# Reshaping a nanobody against a DUF4258 protein

The target is a DUF4258 domain-containing protein from unclassified Euryarchaeota.

Target sequence: MDKKLSNEERKSFRNKPLFVDDTHFVRRYMFRASFDKVKKAISEGEIYQEGKKKYRAILPIKDKIMFVIFFDEGDYIEPKTVGVTTRDKGKKWG

Starting nanobody, numbered sequentially rather than by an antibody scheme: QVQLVESGGGLVQAGGSLRLSCAASGYTSSLETMGWYRQAPGKERELVAGISVGSGTPYYADSVKGRFTISRDNAKNTVYLQMNSLKPEDTAVYYCAASDKDDFDKIYWGQGTQVTVSS

Predicted structure:
């Protein structure tokens, strides 16, 4: 049921603030991924809707694919998960 | 290849302050984040603070928020950790660390500097 968003459908995400309220997210992800790279994935990557408020951003980085799982809470966006996969796995889903 | 050199550790009384420095050299254009981890005896190494090389956005562990401040001197590829209101539980080996822009699994580590806080 994953819907790839058009440029128009995703336009609002670029203007919403990112809120990181999860100590686990900061401790686990932000040293490796950084806030800058999370923003880049959401602004420049491909975005798929995976649930009512749940989205996946996918951004190629060199020989790998970075993904960000985030929620649109209306007034802000909240990233929950960051990961890196091989390009072959990314092609399978995207 | 990136090398990290720490300085500024030592012995300090509780309530005191210390400032750690970490200078990066080599291919520093590859760095995404710089920061500090620490490891106390019998405990796992833990993140203390990080700072994004690009935006300068800092990140802190809950245990140090409001007491520690990370900053970066962009011209010198150097990060600093200002540690105020030190407590005995802050006693640890502090490691400078840096992440790679493209190699998600690569962390560069310094050799560590001892911080000891006496009561």
């Amino acid at each position: 049921m994953d819907k790839k968003l058009s440029n128009e459908e995703r336009k609002s995400f670029r203007n919403k603030p990112l809120f990181v309220d999860d100590t686990h997210f900061v401790r686990r992800y932000m040293f490796r991924a950084s806030f800058d790279k999370v923003k880049k994935a959401i602004s420049e990557g491909e975005i798929y809707q995976e649930g009512k408020k749940k989205y996946r951003a996918i951004l190629p980085i060199k020989d790998k694919i970075m993904f960000v799982i985030f929620f649109d809470e209306g007034d802000y966006i909240e990233p929950k998960t960051v990961g890196v996969t091989t390009r072959d796995k990314g092609k399978k889903w995207g | 290849q990136v090398q990290l050199v720490e300085s500024g550790g030592g012995l300090v009384q509780a309530g005191g302050s210390l400032r750690l420095s970490c200078a990066a050299s080599g291919y520093t254009s590859s760095l995404e984040t710089m920061g500090w981890y620490r490891q106390a005896p019998g405990k796992e190494r833990e993140l203390v603070a990080g700072i994004s090389v690009g935006s300068g956005t800092p990140y802190y562990a809950d245990s140090v928020k409001g007491r520690f401040t990370i900053s970066r001197d962009n011209a010198k590829n150097t990060v600093y950790l200002q540690m105020n209101s030190l407590k005995p539980e802050d006693t640890a080996v502090y490691y400078c660390a840096a992440s790679d822009k493209d190699d998600f699994d690569k962390i560069y580590w310094g050799q560590g500097t001892q911080v000891t806080v006496s009561s």

Nothing here was measured: every structure and every effect on binding is a model's prediction.

## 1. Gly50Ser + Tyr59His + Ala97Val

In the starting nanobody, our reference, CDR2's Tyr59 lies against target Val26 and Met30. Gly50 (CDR2) grazes target Phe31, and Ala97 (CDR3) rests on it. The variant ranks far worse, with no reliable pose. A smaller, more polar ring at 59 may cover the hydrophobic patch less well, though no replacement is isolated.

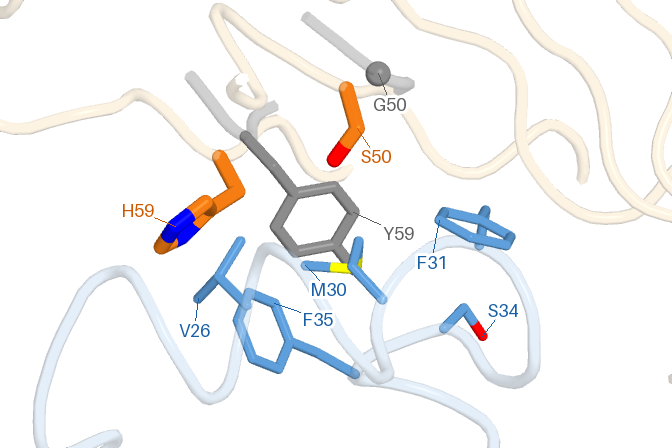
Tyr59His and Gly50Ser near target Val26, Met30 and Phe31, with old side chains gray, new ones orange and target residues blue. In every panel, a dashed line is a polar contact in that particular model; the description keeps to bonds found in a majority of the models.

## 2. Thr33Asn + Gly54Lys + Ser99Thr

Thr33 (CDR1) and Ser99 (CDR3) both touch target Phe31 and hydrogen-bond to its backbone; Gly54 (CDR2) brushes target Asp36. Predicted affinity decreases, and the placement becomes uncertain. Asn and Thr can still donate hydrogen bonds, so shape may matter here as much as polarity.

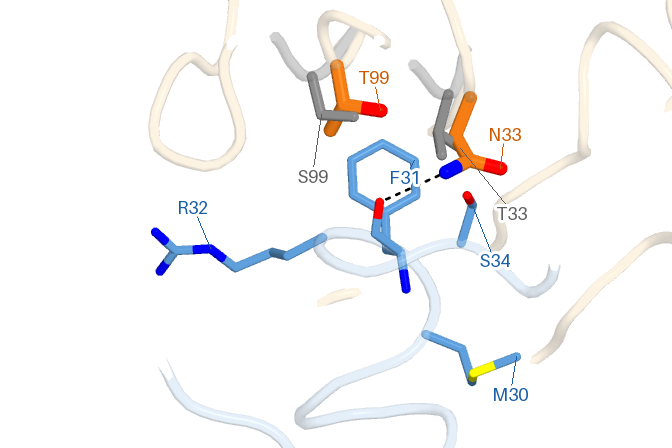
Thr33Asn and Ser99Thr beside target Met30, Phe31 and Arg32.

## 3. Gly35Phe + Ala97Arg + Asp105Glu

Gly35 (CDR1) and Ala97 flank target Phe31, the glycine only lightly, while Asp105 (CDR3) skims target Arg32. This is a much poorer predicted binder, lacking a dependable pose. The bulky newcomers probably fill the space the target's ring needs.

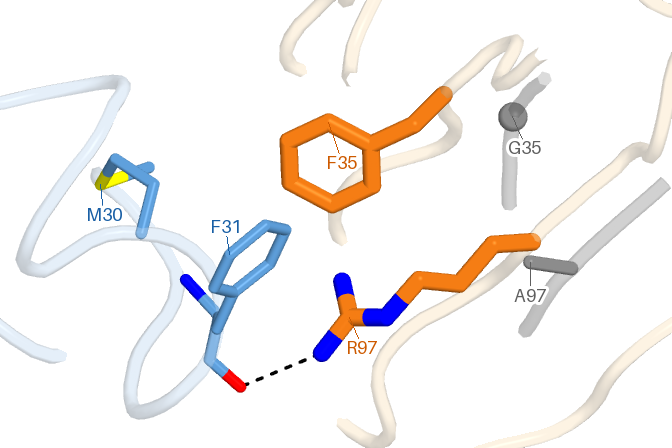
Ala97Arg and Gly35Phe by target Met30 and Phe31.

## 4. Glu32Asp + Thr57Phe + Lys101Trp

Glu32 (CDR1) hydrogen-bonds to target Ser34 and forms a salt bridge with target Lys37. Thr57 (CDR2) hardly reaches target Phe35, and Lys101 (CDR3) makes a backbone hydrogen bond to target Lys37.

The variant ranks better and becomes the reference. The shorter Asp32 keeps the glutamate's interactions and also bonds to the Ser34 backbone. Phe57 meets target Met30 and Phe35, Trp101 lies along target Asp36, Lys37 and Lys40, and Gly54 gains a backbone hydrogen bond to that Asp36. Burying more surface and removing a positive charge near target lysines could both help, but the credit is shared.

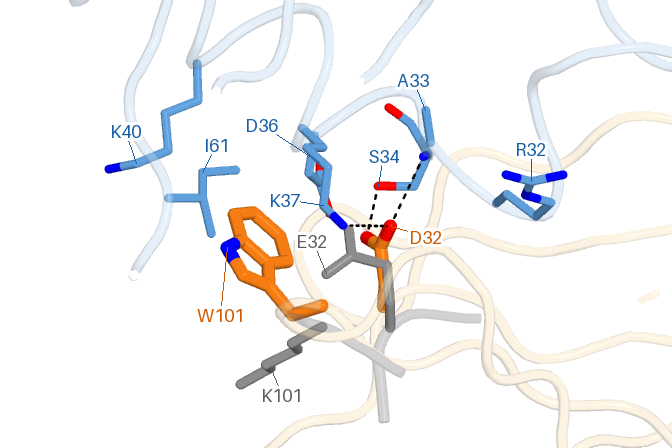
Glu32Asp and Lys101Trp with target Ser34, Asp36, Lys37 and Lys40.

## 5. Gly54Asn + Ala97Ile + Ile107Asn

Gly54 bonds through its backbone to target Asp36, Ala97 touches target Phe31, and Ile107 (CDR3) covers both Phe31 and target Arg32. Predicted affinity decreases. Ile97 keeps its Phe31 contact, but Asn107 only grazes the ring and Asn54 loses the Asp36 bond. Nearby, the binder's Thr33 switches its hydrogen bond from target Phe31 to Met30, while Tyr59 loses one to Met30. Glycine's backbone freedom may be what position 54 needs.

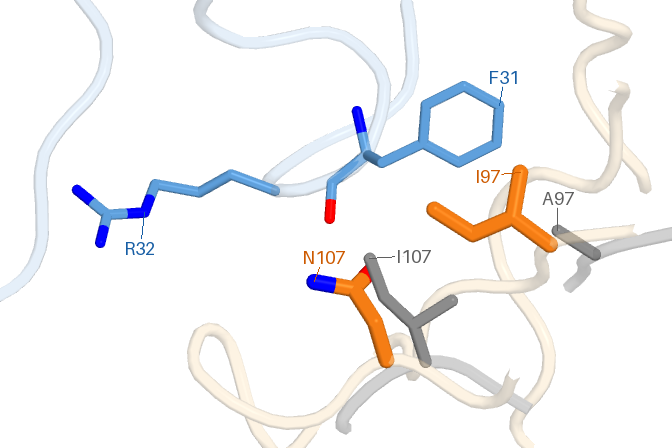
Ile107Asn and Ala97Ile next to target Phe31 and Arg32.

## 6. Asp32Glu + Phe57Thr + Trp101Glu

Asp32 holds target Ser34 and Lys37, Phe57 contacts target Met30 and Phe35, and Trp101 spans target Asp36, Lys37 and Lys40. The result is a poorer predicted binder. Glu32 loses the bond to the Ser34 backbone, Thr57 finds no lasting partner, and Glu101 keeps only its backbone bond. Negative charge at 101 apparently cannot make up for what these replacements remove.

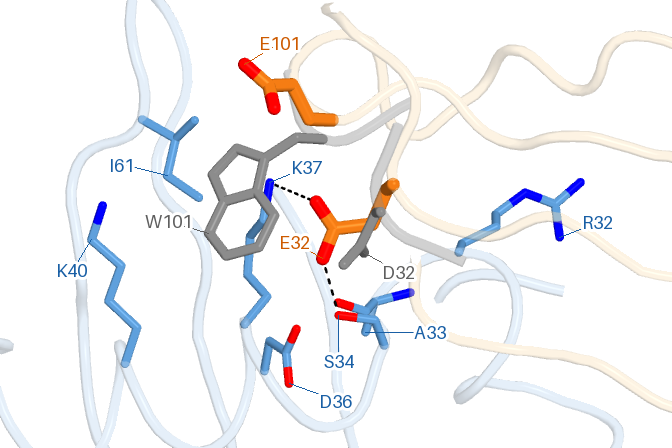
Asp32Glu and Trp101Glu near target Ser34, Lys37 and Lys40.

## 7. Phe57Val + Ser99Pro + Asp102Tyr

Phe57 leans on target Met30 and Phe35, Ser99 bonds to the backbone of target Phe31, and Asp102 (CDR3) touches target Lys62. The variant ranks far worse and cannot be placed reliably. Proline removes the hydroxyl and constrains the loop, one plausible cause among several.

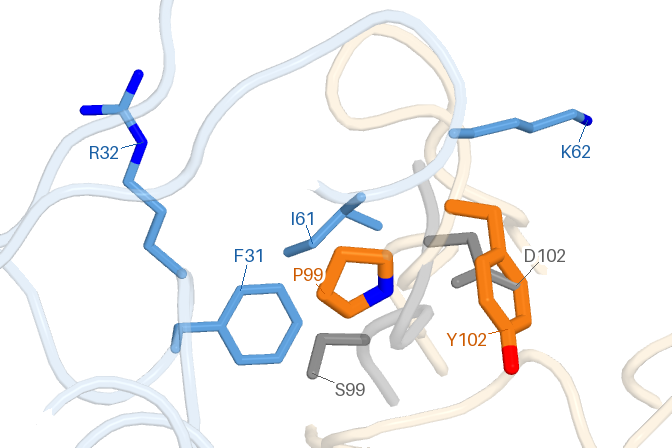
Asp102Tyr and Ser99Pro with target Phe31 and Lys62.

## 8. Asp32Glu + Phe57Ser + Ser99Phe

Asp32 pairs with target Ser34 and Lys37, Phe57 meets target Met30 and Phe35, and Ser99 adjoins target Phe31. Predicted affinity decreases sharply, leaving no clear pose. Variant 6 stayed docked with Glu32 and a small residue at 57, so suspicion falls on the bulk of Phe99.

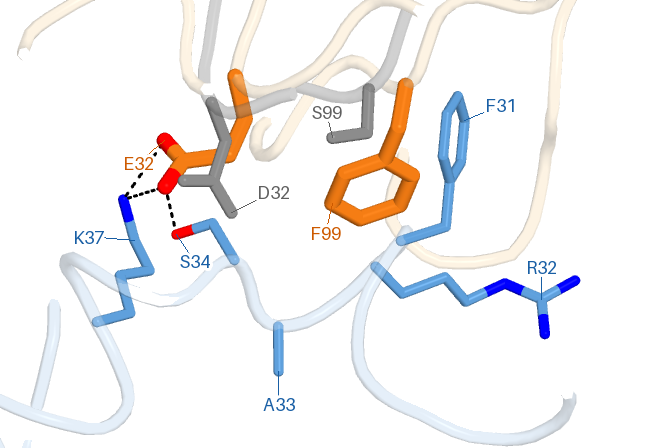
Asp32Glu and Ser99Phe by target Phe31, Ser34 and Lys37.

## 9. Val53Ile + Trp101Ile + Asp105Gln

Val53 (CDR2) and Asp105 make glancing contact with target Asp36 and Arg32, respectively; Trp101 lies across target Asp36, Lys37 and Lys40. This variant is a far poorer predicted binder, with uncertain docking. Losing the indole may contribute, but variant 6 lost it with less harm, so the contacts leave the size of the drop unexplained.

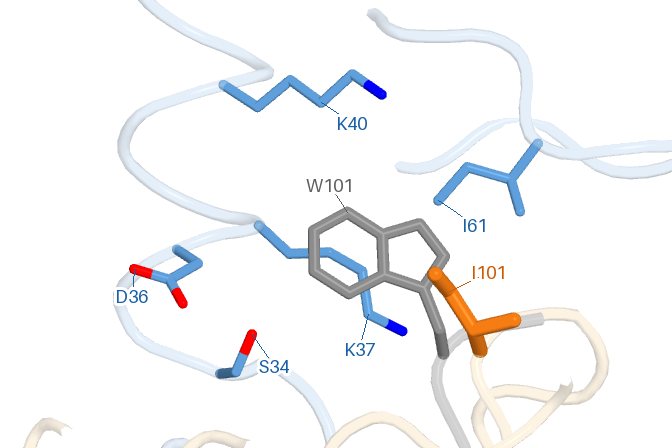
Trp101Ile beside target Asp36, Lys37 and Lys40.

## 10. Asp32Ser + Tyr59Trp + Ala97Leu

Asp32 supplies the salt bridge to target Lys37, and Ala97 abuts target Phe31. Tyr59 covers target Val26 and Met30, hydrogen-bonding to the latter's backbone. The combination ranks far worse, and no trustworthy pose emerges. Serine cannot form the salt bridge, and tryptophan may fit poorly in the tyrosine's place.

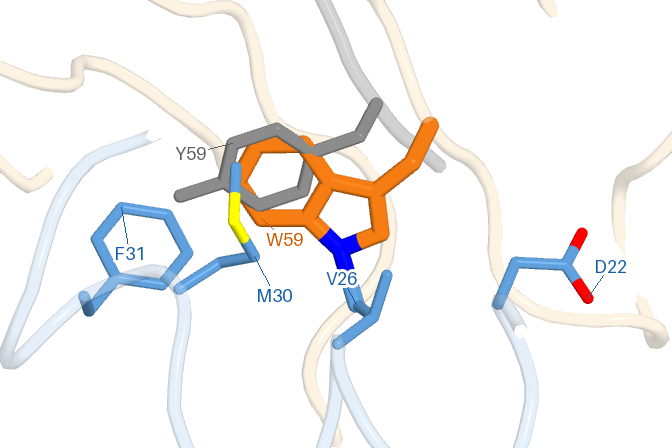
Tyr59Trp near target Val26, Met30 and Phe31.

## 11. Gly35Arg + Ser99Tyr + Asp102Ala

Gly35 and Ser99 border target Phe31, and Asp102 meets target Lys62. Predicted affinity decreases greatly, and the binder's position is unresolved. As in variants 3 and 8, large side chains around Phe31 probably crowd it out.

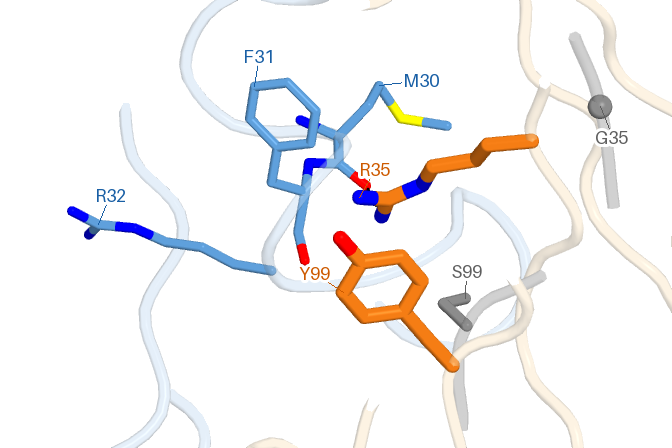
Gly35Arg and Ser99Tyr around target Met30, Phe31 and Arg32.

## 12. Asp32Thr + Gly54Asn + Ser55Tyr

Asp32 engages target Ser34 and Lys37. In CDR2, Gly54 and Ser55 hydrogen-bond to target Asp36, the serine through both backbone and side chain. The variant ranks much worse, without a convincing pose. It likely weakens the polar anchors on both sides of Asp36 and Lys37 at once.

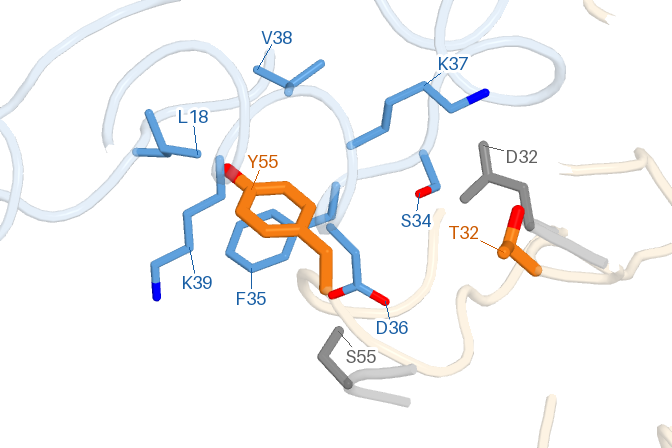
Ser55Tyr and Asp32Thr, laid onto the reference pose, with target Ser34, Asp36 and Lys37.

## 13. Ser55Lys + Ala97Val + Asp100Gln

Ser55 bonds to target Asp36, Ala97 contacts target Phe31, and Asp100 (CDR3) brushes target Lys37. The outcome is a far poorer predicted binder. Val97 and Gln100 keep roughly the old contacts, but Lys55 scarcely reaches Asp36, and contacts around target Met30 rearrange. Opposite charge seems no substitute for serine's short, well-placed hydrogen bonds.

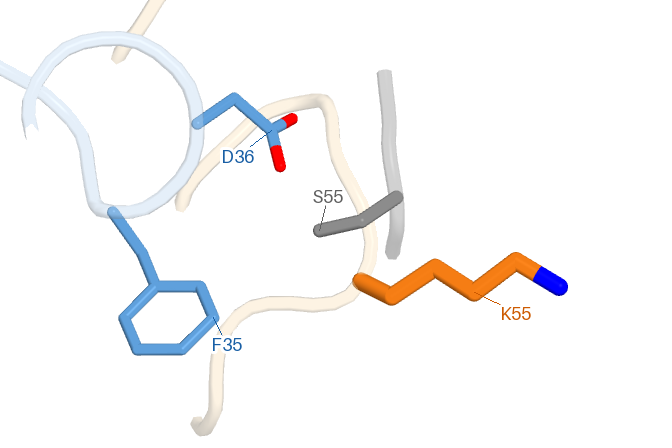
Ser55Lys by target Phe35 and Asp36.

## 14. Ala98Ser + Ser99Val + Phe104Leu

In CDR3, Ala98 grazes target Phe31 and Ser99 bonds to its backbone. Phe104 rests against target Lys37, Ile61, Met66 and Val84, with a backbone bond to target Arg32. Predicted affinity decreases steeply, and docking is ambiguous. Branching at 99, shared with variant 2, may be the problem, though it is not isolated.

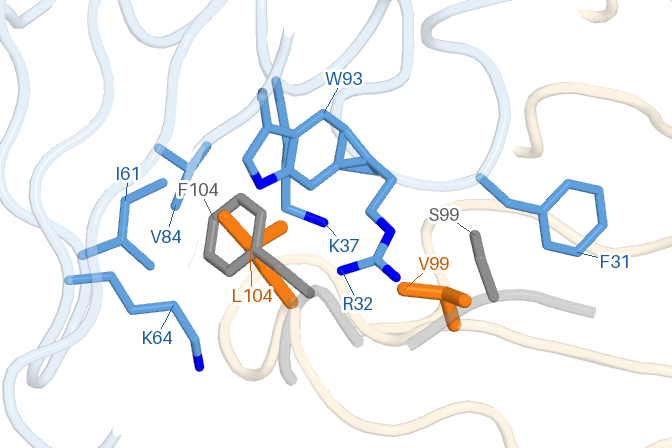
Phe104Leu and Ser99Val with target Phe31, Lys37, Ile61 and Val84.

## 15. Asp32Glu + Val53Tyr + Phe104Gln

Asp32 binds target Ser34 and Lys37, Val53 skims target Asp36, and Phe104 occupies the target's Ile61, Met66 and Val84 patch. This variant ranks far worse and has no settled pose. Tyr53 could crowd CDR2, or the patch could be left uncovered; the contacts cannot decide.

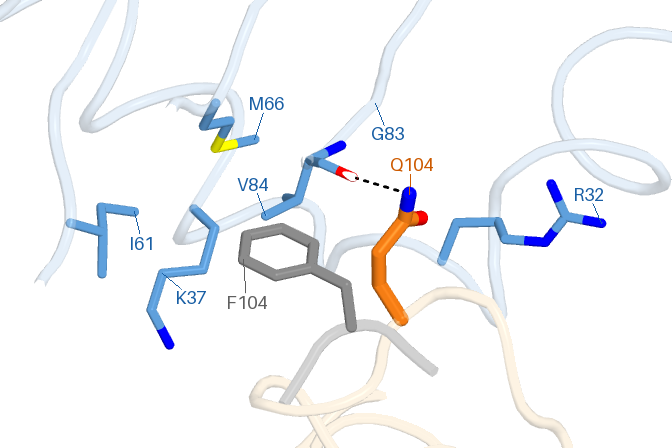
Phe104Gln near target Ile61, Met66 and Val84.

## 16. Ala97Ile + Phe104Glu + Ile107Asn

Ala97 touches target Phe31, Ile107 lies over target Phe31 and Arg32, and Phe104 covers target Ile61, Met66 and Val84. Predicted affinity increases markedly, making this the new reference.

The pose shifts. Glu104 hydrogen-bonds to target Thr86, and the binder's Trp101 takes over the hydrophobic patch that Phe104 vacates. Ile97 contacts target Phe31, while Asn107 only brushes it. The binder's Thr33 now bonds to the backbone of target Met30, and framework Lys65 gains a salt bridge with target Asp21.

Ile97 and Asn107 also appeared in variant 5, which ranked worse. The difference points to Glu104, the retained Gly54, or both, perhaps acting through the rearranged CDR3.

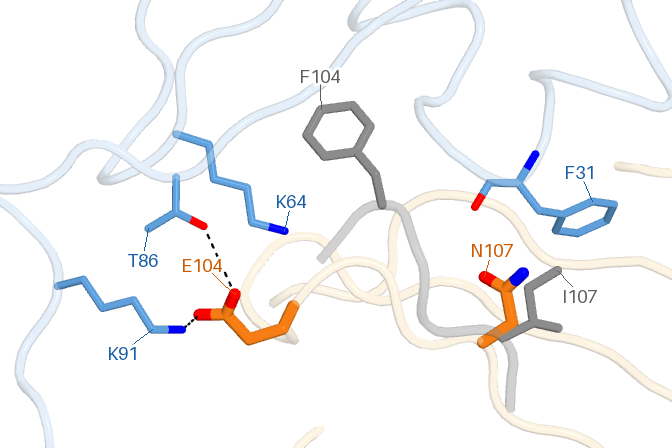
Phe104Glu and Ile107Asn, with the old binder laid onto the new pose, near target Phe31, Lys64, Thr86 and Lys91.

## 17. Phe57Tyr + Tyr59Phe + Asn107Lys

Phe57 now contacts target Val20 and Phe35, Tyr59 covers target Val26 and Met30, and Asn107 lightly touches target Phe31. The variant is a much poorer predicted binder. The pose moves again, with Phe59 reaching Phe31 and Lys107 bonding to its backbone. However, Tyr57 loses Val20, and the binder's Asp32 loses its salt bridge to target Lys37. Those losses may outweigh the new contacts.

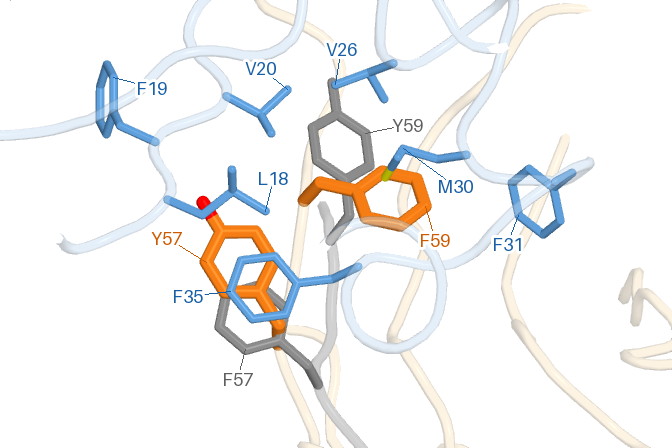
Tyr59Phe and Phe57Tyr with target Val20, Val26, Met30, Phe31 and Phe35.

## The best design and what the target wants

Variant 16 is the best overall, ranking far better than the start with a confidently predicted interface. It carries Glu32Asp + Thr57Phe + Ala97Ile + Lys101Trp + Phe104Glu + Ile107Asn.

Final sequence: QVQLVESGGGLVQAGGSLRLSCAASGYTSSLDTMGWYRQAPGKERELVAGISVGSGFPYYADSVKGRFTISRDNAKNTVYLQMNSLKPEDTAVYYCIASDWDDEDKNYWGQGTQVTVSS

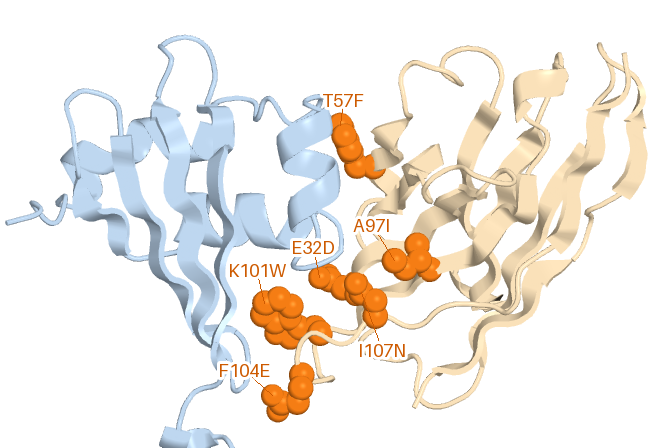
The final complex, with the target pale blue, the binder pale orange and side chains that differ from the start as orange spheres.

The predictions favor a snug pocket for target Phe31, lined by the binder's Thr33, Tyr37, Leu47, Ile97 and Ser99. Position 97 can take isoleucine, but Gly35 and Ser99 appear best left small: every variant altering either fared worse, though always alongside other replacements.

They also favor binder aromatics over the hydrophobic patches: Phe57 on target Val20 and Phe35, Tyr59 on target Val26 and Met30, and Trp101 on target Ile61, Met66 and Val84. With Trp101 there, position 104 can be a glutamate reaching target Thr86.

The preferred polar anchors are short: Asp32 for target Ser34 and Lys37, Gly54 and Ser55 for target Asp36, and Asp102 for target Lys62. Avoid crowding Phe31, enlarging binder positions 54 and 55, or giving up the salt bridge to Lys37.